User: The target is a Streptomyces cytochrome P450.

Target sequence: RRAELGLDDSAPVSGPVTWAFRRRSTGLGELGLLRHPNQLRALRENPGLIEEGVDEFVRYDAPVQLVARITTADVEVGGKTIPAGSKIMILLGAANREPHRYENPDALDMTRIDIKPLAFGGGPHYCIGALLGQIEGRLVFTELLRRYRNISLTTEDVVWRPHVNFRGLSELRVDLVP

Starting minibinder: QRSIFSDDHRKKFIIIGGNGSAFIIDDNGEVADPPDPEDRELFKRAMKRFLRMQNEQGLSEEEVFERMREILDELQ

A model of the two together, with the target as the first chain:
């Protein structure tokens, strides 16, 4: 897996590679940074930003995009009472981009503080998967920035997984410069 | 546009917003309660964002609404 990302202990890779993403690895953080070169530069100049930055990846591009539930009691939300037995659907990705909560919500900003993304509302097994993705993101970005002076998209043609409620890439094509 | 909610008579709604805003959605997928104009705009923006993200993945608006309806119908 680290070798697929150009992160093994062998000599650094130069030139085009294809990053493959499987199961809990979505590629969303990688895509977000590569589409925001100023943010990638900010992280390179201040690696400490990664500690809060993994939460910004989840806010910006949530892996779990929606959840559905049946209420078991009356629920008060936004001054409205939702009766028990109601079918509800929560758009997590959209909620994470709410302008009342986050200034410039459609922008990836590694310097955001006080981020509380709605990425774990899909039950216990969804929470575990999202947590593992956050841990992996810290490790991967630390190593990528150590090994490579430049990382860029080879093409804007990205390969998506075709699921409504789970967002992620199958692969990403990048150019690596040690 | 096709209704994203089942024929079930229970009201369905979508929760959007960091301020805890909620929207009650009718059988046609429209906001049903007397809407605050601000809430209606928030709903439109959130739904547009959601649909755009799904469209990036190669899913048409029709496919997205059909899948959302299926998810609600399967819910117990």
């Amino acid at each position: 897996r680290r070798a697929e990302l150009g992160l093994d202990d062998s000599a650094p890779v130069s030139g085009p590679v294809t990053w493959a993403f499987r199961r809990r690895s979505t590629g969303l953080g990688e895509l977000g940074l590569l589409r925001h070169p100023n943010q990638l530069r900010a992280l390179r100049e201040n690696p400490g930003l990664i500690e809060e930055g993994v939460d910004e990846f989840v806010r910006y591009d949530a892996p779990v995009q929606l959840v559905a539930r049946i209420t078991t009691a009356d629920v008060e939300v936004g001054g409205k009472t939702i009766p028990a037995g109601s079918k509800i659907m929560i758009l997590l990705g959209a909620a994470n981009r709410e302008p009342h909560r986050y200034e410039n919500p459609d922008a990836l900003d590694m310097t955001r503080i006080d981020i509380k993304p709605l990425a774990f509302g899909g039950g216990p097994h969804y929470c575990i998967g999202a947590l593992l993705g956050q841990i992996e993101g810290r490790l991967v970005f630390t190593e990528l920035l150590r090994r490579y002076r430049n990382i860029s998209l080879t093409t804007e043609d990205v390969v998506w997984r075709p699921h409504v409620n789970f967002r992620g890439l199958s692969e990403l094509r990048v150019d690596l410069v040690p | 546009q096709r209704s994203i909610f089942s024929d079930d008579h229970r009201k369905k709604f979508i929760i959007i917003g960091g301020n805890g805003s909620a929207f009650i959605i009718d059988d046609n997928g429209e906001v049903a309660d007397p809407p605050d104009p601000e809430d209606r705009e928030l709903f439109k923006r959130a739904m547009k964002r959601f649909l755009r993200m799904q469209n990036e993945q190669g899913l048409s608006e029709e496919e997205v609404f059909e899948r959302m309806r299926e998810i609600l119908d399967e819910l117990q």

Expert: Every structure and binding effect discussed here comes from computational prediction, not from a laboratory measurement.

User: What happens to affinity when Ala22→Pro/Arg49→Val is introduced into the binder?

Expert: Predicted affinity rises. In a binder loop, Pro22 keeps alanine's contact with target Val77 and rests against target Lys80 in place of a backbone hydrogen bond. In the first helix, Val49 meets target Ala94 and Arg97 but gives up the salt bridge to target Asp106. Binder Arg45 takes over that bridge and also reaches target Arg97 and Pro99. Either substitution could be responsible, and both enter the template, the best design so far.

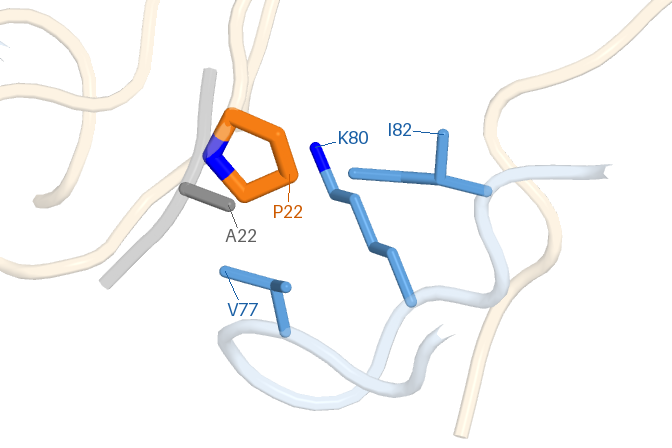
Ala22→Pro beside target Val77, Lys80 and Ile82, with the old side chain gray, the new one orange and target residues blue. Here and below, any dashes link polar atoms that lie close in one sampled model; the description keeps to bonds found in a majority of the models.

User: Is the Gln57→Met variant worth pursuing?

Expert: Not for binding, which is predicted to be about unchanged. Methionine still lies against target Trp160 and Arg167 but loses glutamine's hydrogen bonds to Arg167 and the target backbone at Arg161 and His163. Nonpolar contact may offset that loss. The template keeps Gln57.

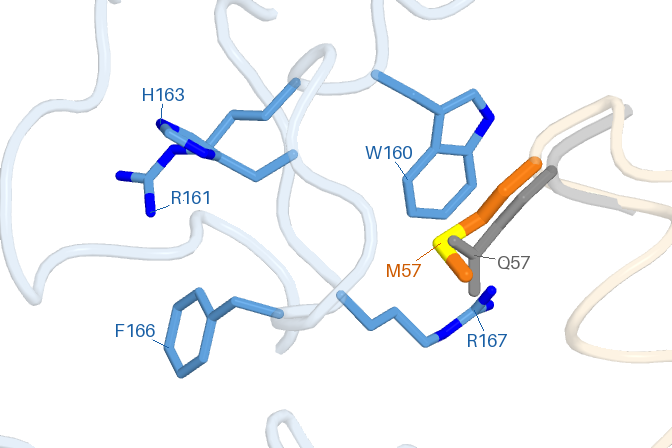
Gln57→Met with target Trp160, Arg161, His163 and Arg167.

User: Will the target be bound less tightly after Pro22→Tyr/Met68→Trp?

Expert: Yes, less tightly in the prediction. Tyr22 loses proline's hold on target Val77 and Lys80, while Trp68, in the second helix, keeps target Met89 and adds Leu66. The lost loop contact is a plausible cause, though tryptophan's bulk cannot be excluded. Neither is kept.

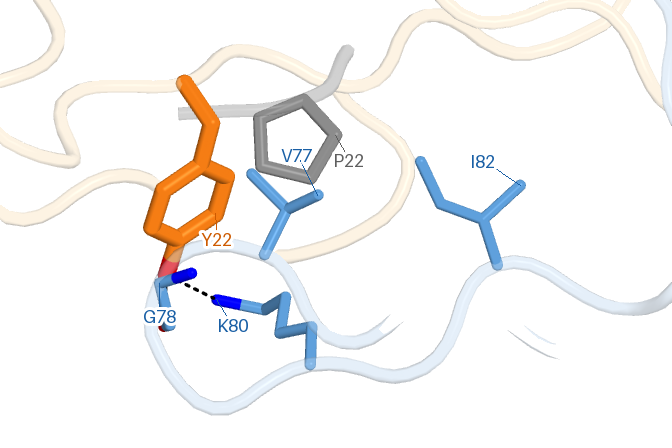
Pro22→Tyr near target Val77, Gly78, Lys80 and Ile82.

User: Does the binder attach better after Arg10→Lys/Asn19→Thr/Asp39→Glu?

Expert: Yes, it is predicted to attach better. Loop residue Asn19 only grazes target Glu98, whereas Thr19 hydrogen-bonds to target Glu98 and His100 and pairs backbones with Gly78. Binder Glu39, longer than aspartate, reaches a salt bridge with target Lys80. Position 10 has no lasting contact either way. The new polar links probably help, and all three substitutions join the template.

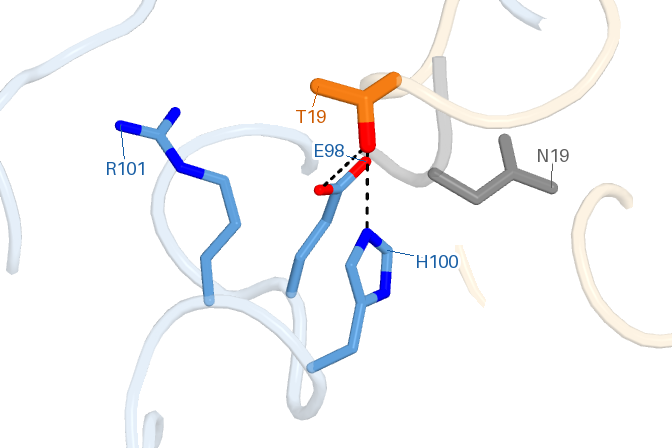
Asn19→Thr with target Glu98, His100 and Arg101.

User: Identify the impact of Ser3→Trp/Met53→Phe on binding strength.

Expert: Computed binding strength increases. On the first helix, Phe53 preserves methionine's contact with target Gln65 and its backbone hydrogen bond to Arg167, and now also presses against target Gly93, Arg97 and Arg167. The broad ring seems to fill this site more fully. Position 3 stays off the interface, but an indirect contribution is possible. Both are carried forward.

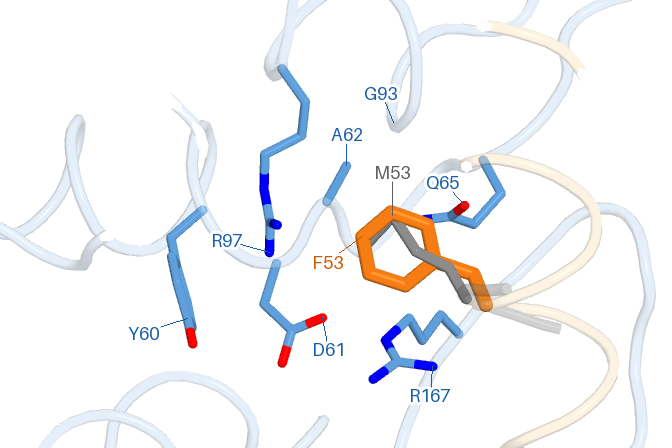
Met53→Phe among target Gln65, Gly93, Arg97 and Arg167.

User: What happens to affinity with Trp3→Gln/Ile4→Arg/Ile15→Val?

Expert: Modelled affinity falls, so the template stands. Positions 3 and 4 have no stable target contact before or after, and strand residue 15 meets target Leu91 as either isoleucine or valine. Elsewhere, the binder gains links to target Lys80 but loses others, including that between its Ile16 and target Ile82. The contacts do not single out a cause.

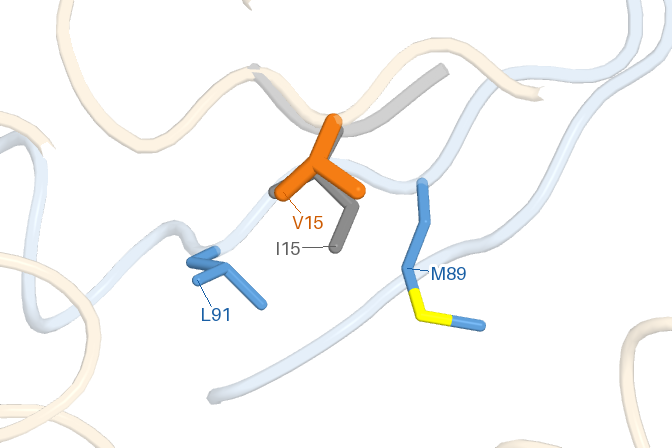
Ile15→Val beside target Met89 and Leu91.

User: Is Lys12→Val worth pursuing for binding?

Expert: No, it is predicted to bind worse and is dropped. Either residue at this loop position only brushes target Lys87. Nearby contacts rearrange: binder Asp8 gains a salt bridge to that lysine, and binder Phe13 replaces Ile14 against target Ile82. Valine may disturb how the adjoining strand sits.

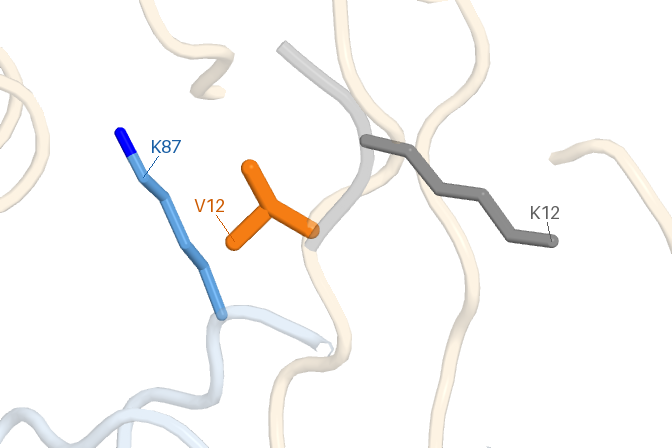
Lys12→Val near target Lys87, with the old binder laid onto the new pose.

User: Will the target be held less tightly after Arg2→Pro/Lys12→Val?

Expert: Yes, the predicted hold is weaker. Position 2 engages nothing on the target as either residue, and Val12 again skims target Lys87 while binder Ile14 loses target Ile82. The repeat suggests that valine unsettles the strand and Pro2 does not rescue it. The template is unchanged.

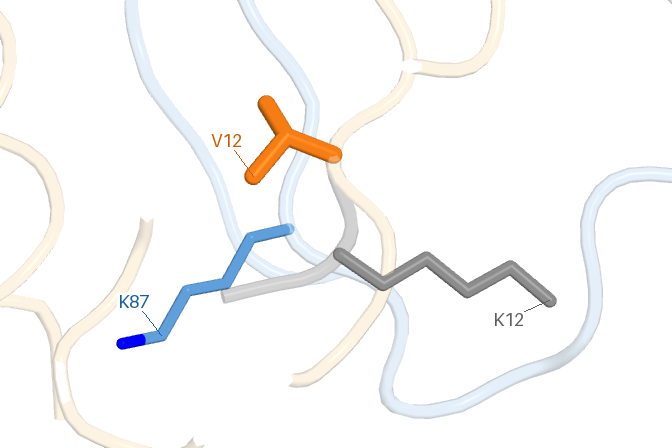
Lys12→Val and target Lys87 in this round, with the old binder superimposed on the new pose.

User: Does the binder attach better after Ala46→Arg/Arg52→Tyr?

Expert: No, it is expected to attach less well. In the first helix, Arg46 trades alanine's faint contact with target Ala94 for a salt bridge to Glu98, while binder Thr19 loses its hydrogen bonds to that glutamate. Tyr52 removes a positive charge near target Arg97 but forfeits a salt bridge to target Asp106. The new bridge may merely compete with existing bonds. Neither substitution is kept.

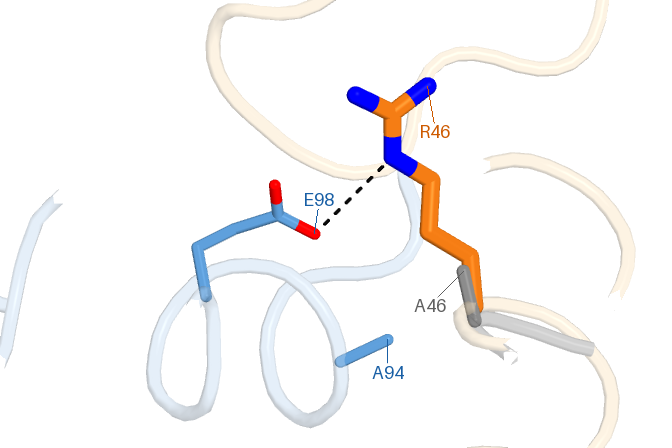
Ala46→Arg with target Ala94 and Glu98.

User: Identify the impact of Asp73→Pro on binding strength.

Expert: Predicted binding strength decreases sharply. Asp73 has no regular partner on the target, yet the variant cannot be placed reliably at all. Proline lacks the backbone NH needed for helical hydrogen bonding, so it probably distorts the second helix and displaces the binder's interface residues Leu72 and Leu75. Asp73 stays.

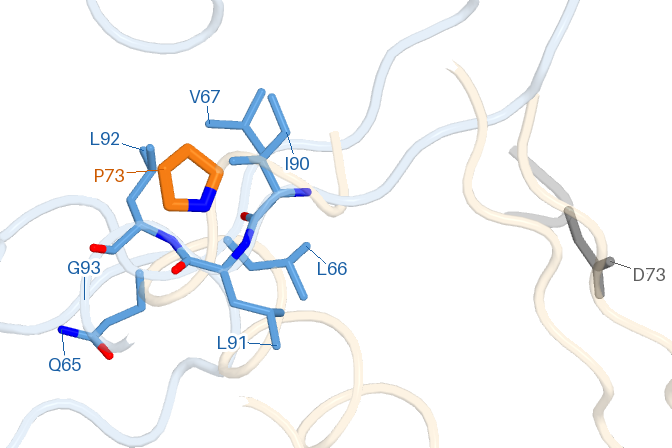
Asp73→Pro, with the variant laid onto the earlier design's pose and target residues including Leu66, Ile90 and Leu91.

User: What happens to affinity with Trp3→Gln/Phe5→Leu/Lys44→Arg?

Expert: Affinity falls in the prediction, and the template stays. None of these positions, in the opening loop and first helix, holds the target before or after, so direct contacts offer no explanation. Elsewhere, binder Ile16 loses target Ile82 and binder Thr19 loses a hydrogen bond to target Glu98. Trp3→Gln recurs in weaker variants, but has not been isolated.

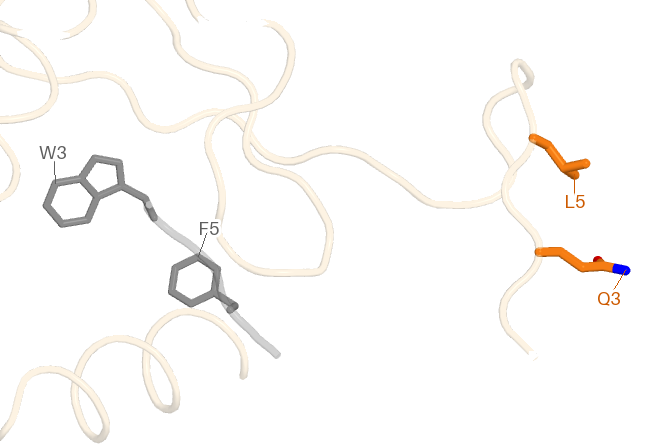
Phe5→Leu and Trp3→Gln, with the old binder laid onto the new pose and no target residue close enough to draw.

User: Is the Ile14→Val/Phe50→Lys variant worth pursuing?

Expert: No, its computed binding is worse, so it is set aside. Val14 retains the strand's contacts with target Ile82 and Ile88 and its backbone pairing with Lys87 and Met89. Binder Lys50 leaves target Leu66 and Leu91, which phenylalanine covers, and hydrogen-bonds to the target backbone at Val164. Uncovering that hydrophobic patch is the likelier cost.

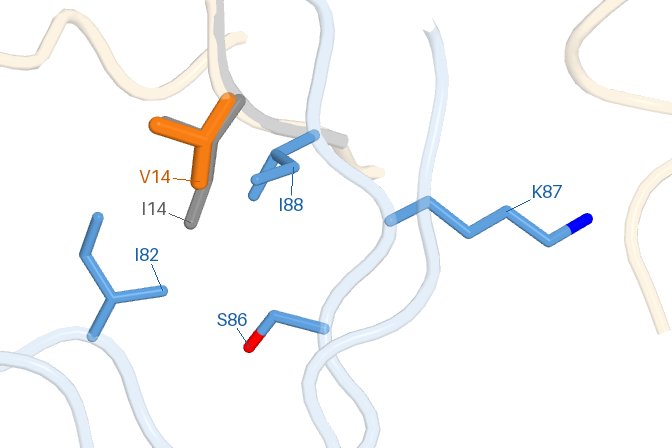
Ile14→Val with target Ile82, Ser86, Lys87 and Ile88.

User: Will the target be bound less tightly after Gly17→Leu/Phe53→Gln/Leu72→Ala?

Expert: Yes, far less tightly by prediction. Gln53 hydrogen-bonds to target Asp61 and Gln65 but lacks the ring's contacts with Gly93 and Arg97. Binder Ala72 keeps a backbone hydrogen bond to target Lys87 but no longer reaches Met89. Binder Leu17, like glycine, makes only glancing contact. Reduced packing from both helices plausibly matters, though the blame cannot be divided. None is retained.

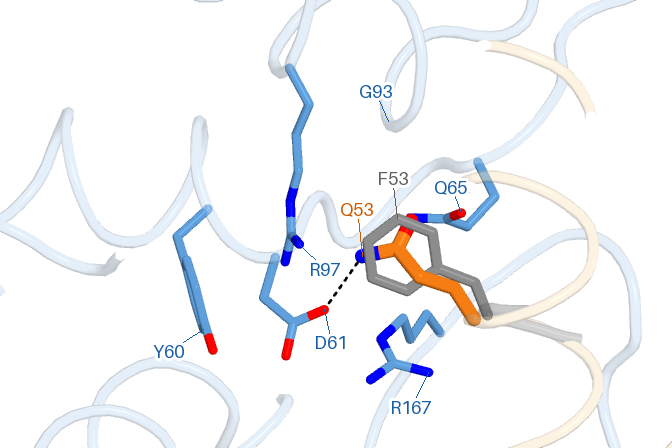
Phe53→Gln among target Asp61, Gln65, Gly93, Arg97 and Arg167.

User: Does the binder attach better after Ile14→Leu/Arg45→Ala/Leu75→Lys?

Expert: No, modelled attachment is much poorer, and the pose shifts. Leu14 meets target Met89 and Leu91 instead of Ile82 and Ile88, and its neighbours take over the backbone pairing. Binder Ala45 loses arginine's links to target Arg97, Pro99 and Asp106. Binder Lys75 abandons leucine's seat on target Ala68, Arg69, Ile70 and Lys87, perhaps repelled by the positive charges. Any of these could matter, and the template stands.

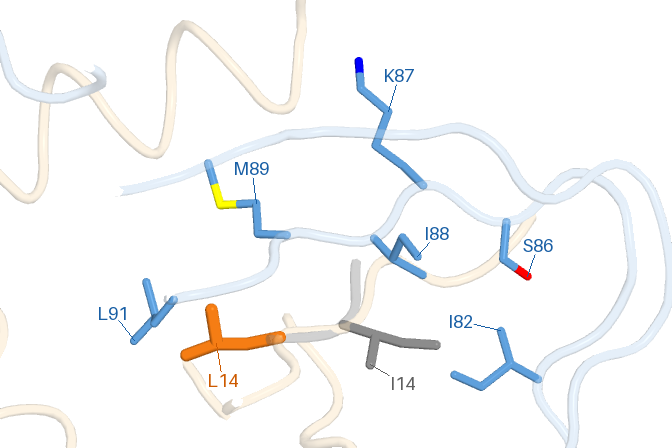
Ile14→Leu with target Ile82, Ile88, Met89 and Leu91.

User: Identify the impact of Ile4→Arg alone.

Expert: Predicted binding strength increases, and Arg4 joins the template. Neither residue settles against the target. Binder Asp33 gains a backbone hydrogen bond to target Lys80 while binder Phe53 loses one to target Arg167, so the contacts leave the gain unexplained. The earlier loss with Trp3→Gln/Ile4→Arg/Ile15→Val now seems due to the other substitutions or to the combination.

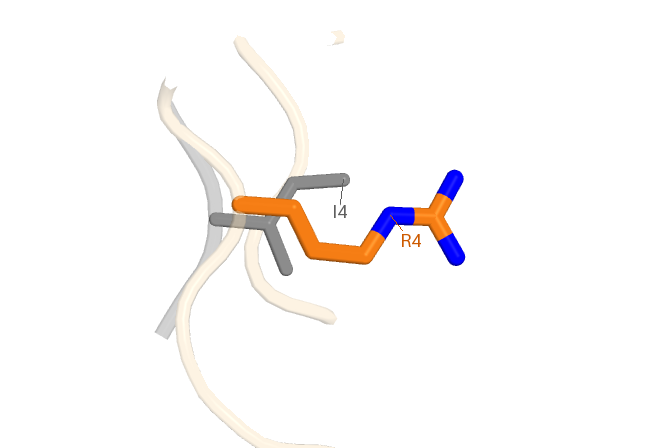
Ile4→Arg, with no target residue near enough to draw.

User: What happens to affinity with Ser21→Asp/Pro35→Leu?

Expert: Computed affinity falls steeply. Asp21 loses serine's hydrogen bond to the target backbone at Gly78, and Leu35 loses proline's light touch on target Lys80. Binder Ile16 also leaves target Val77, Ile82 and Ile88, suggesting that these loop substitutions loosen the strand's hydrophobic anchor. Both are discarded.

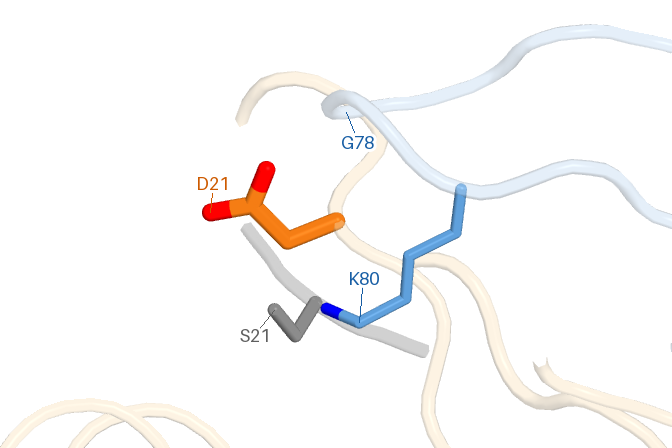
Ser21→Asp near target Gly78 and Lys80.

User: Is Gly17→Leu/Thr19→Asn worth pursuing for binding?

Expert: No, it is predicted to bind worse, so neither is adopted. Asn19 keeps a backbone hydrogen bond to target Glu98 but loses threonine's side-chain bonds to target Glu98 and His100. Binder Leu17 adds bulk with only marginal contact. This fits a preference for Thr19, although replacing the flexible glycine could also strain the loop.

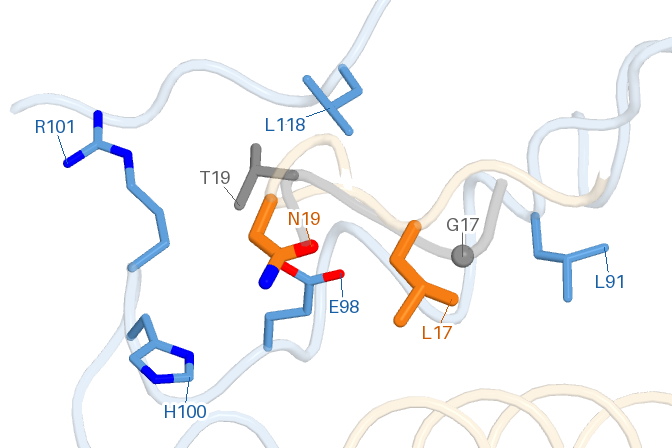
Thr19→Asn and Gly17→Leu with target Leu91, Glu98, His100 and Arg101.

User: Will the target be bound less tightly after Phe50→Met/Leu72→Met/Leu75→Tyr?

Expert: Yes, weaker binding is expected, and the template stays. Met50 keeps target Leu66 but loses Leu91. Binder Met72 spreads across target Lys87, Ile88 and Met89 without leucine's backbone hydrogen bond. Binder Tyr75 gains a hydrogen bond to the target backbone at Ala68 but loses Lys87. These side chains remain largely hydrophobic, so shape probably matters too.

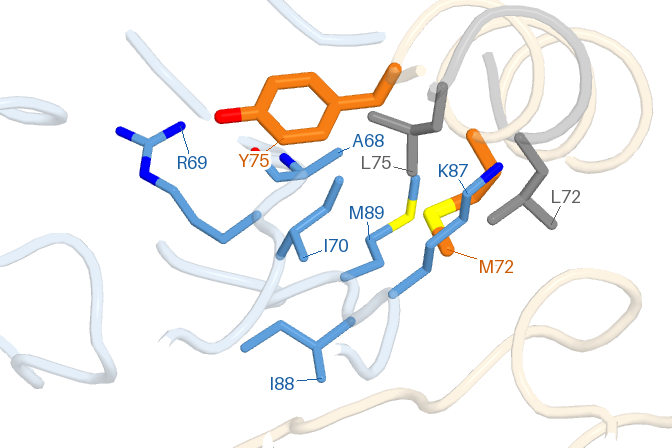
Leu75→Tyr and Leu72→Met with target Ala68, Arg69, Ile70, Lys87, Ile88 and Met89.

User: Which design is best overall?

Expert: It is the template carrying Ser3→Trp/Ile4→Arg/Arg10→Lys/Asn19→Thr/Ala22→Pro/Asp39→Glu/Arg49→Val/Met53→Phe. It is predicted to bind far better than the starting design, with a confidently modelled interface.

Its sequence: QRWRFSDDHKKKFIIIGGTGSPFIIDDNGEVADPPDPEERELFKRAMKVFLRFQNEQGLSEEEVFERMREILDELQ

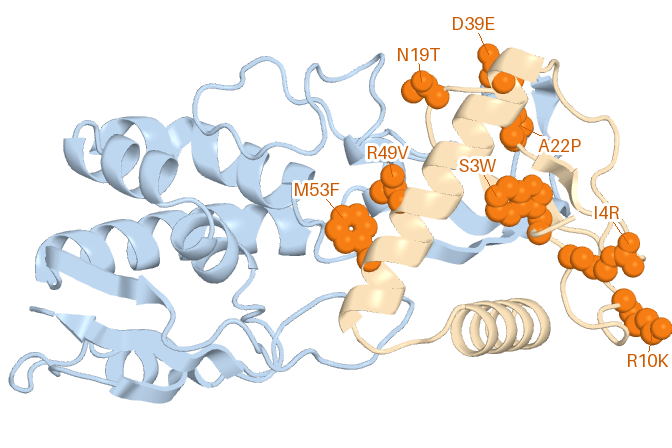
The whole final complex, with the target pale blue, the binder pale orange and side chains that differ from the start as orange spheres.

User: What does this target want from a binder?

Expert: The predictions favor a binder strand that pairs with the target backbone from Lys87 to Leu91 and presents branched hydrophobic side chains. Binder Ile14 and Ile16 together cover target Val77, Ile82, Ile88 and Ile90, while binder Ile15 meets target Leu91.

On the first helix, they favor aromatic rings at 50, over target Leu66 and Leu91, and at 53, beside target Gln65 and Arg167, along with a compact valine at 49. Position 57 accepts glutamine or methionine against target Trp160. Further along, nonpolar binder Met68, Ile71 and Leu72 surround target Met89, and binder Leu75 sits by target Ile70.

Around that core, the favored design uses small hydroxyl side chains: Thr19 for target Glu98 and His100, and Ser21 for target Gly78. Binder Pro22 rests against target Val77, binder Arg45 and Arg52 pair with target Asp106, and the binder's acidic Asp33 and Glu56 meet target Lys80 and Arg167 respectively. Arginine is also favored at binder position 4, despite making no lasting contact.

The predictions argue against proline at 73 in the second helix and valine at 12 just before the strand. More tentatively, because the substitutions come in groups, they disfavor lysine at hydrophobic positions 50 and 75, trimming 45 or 72 to alanine, bulky residues at 17 or 22, aspartate at 21, and new polar bonds bought at the expense of existing packing.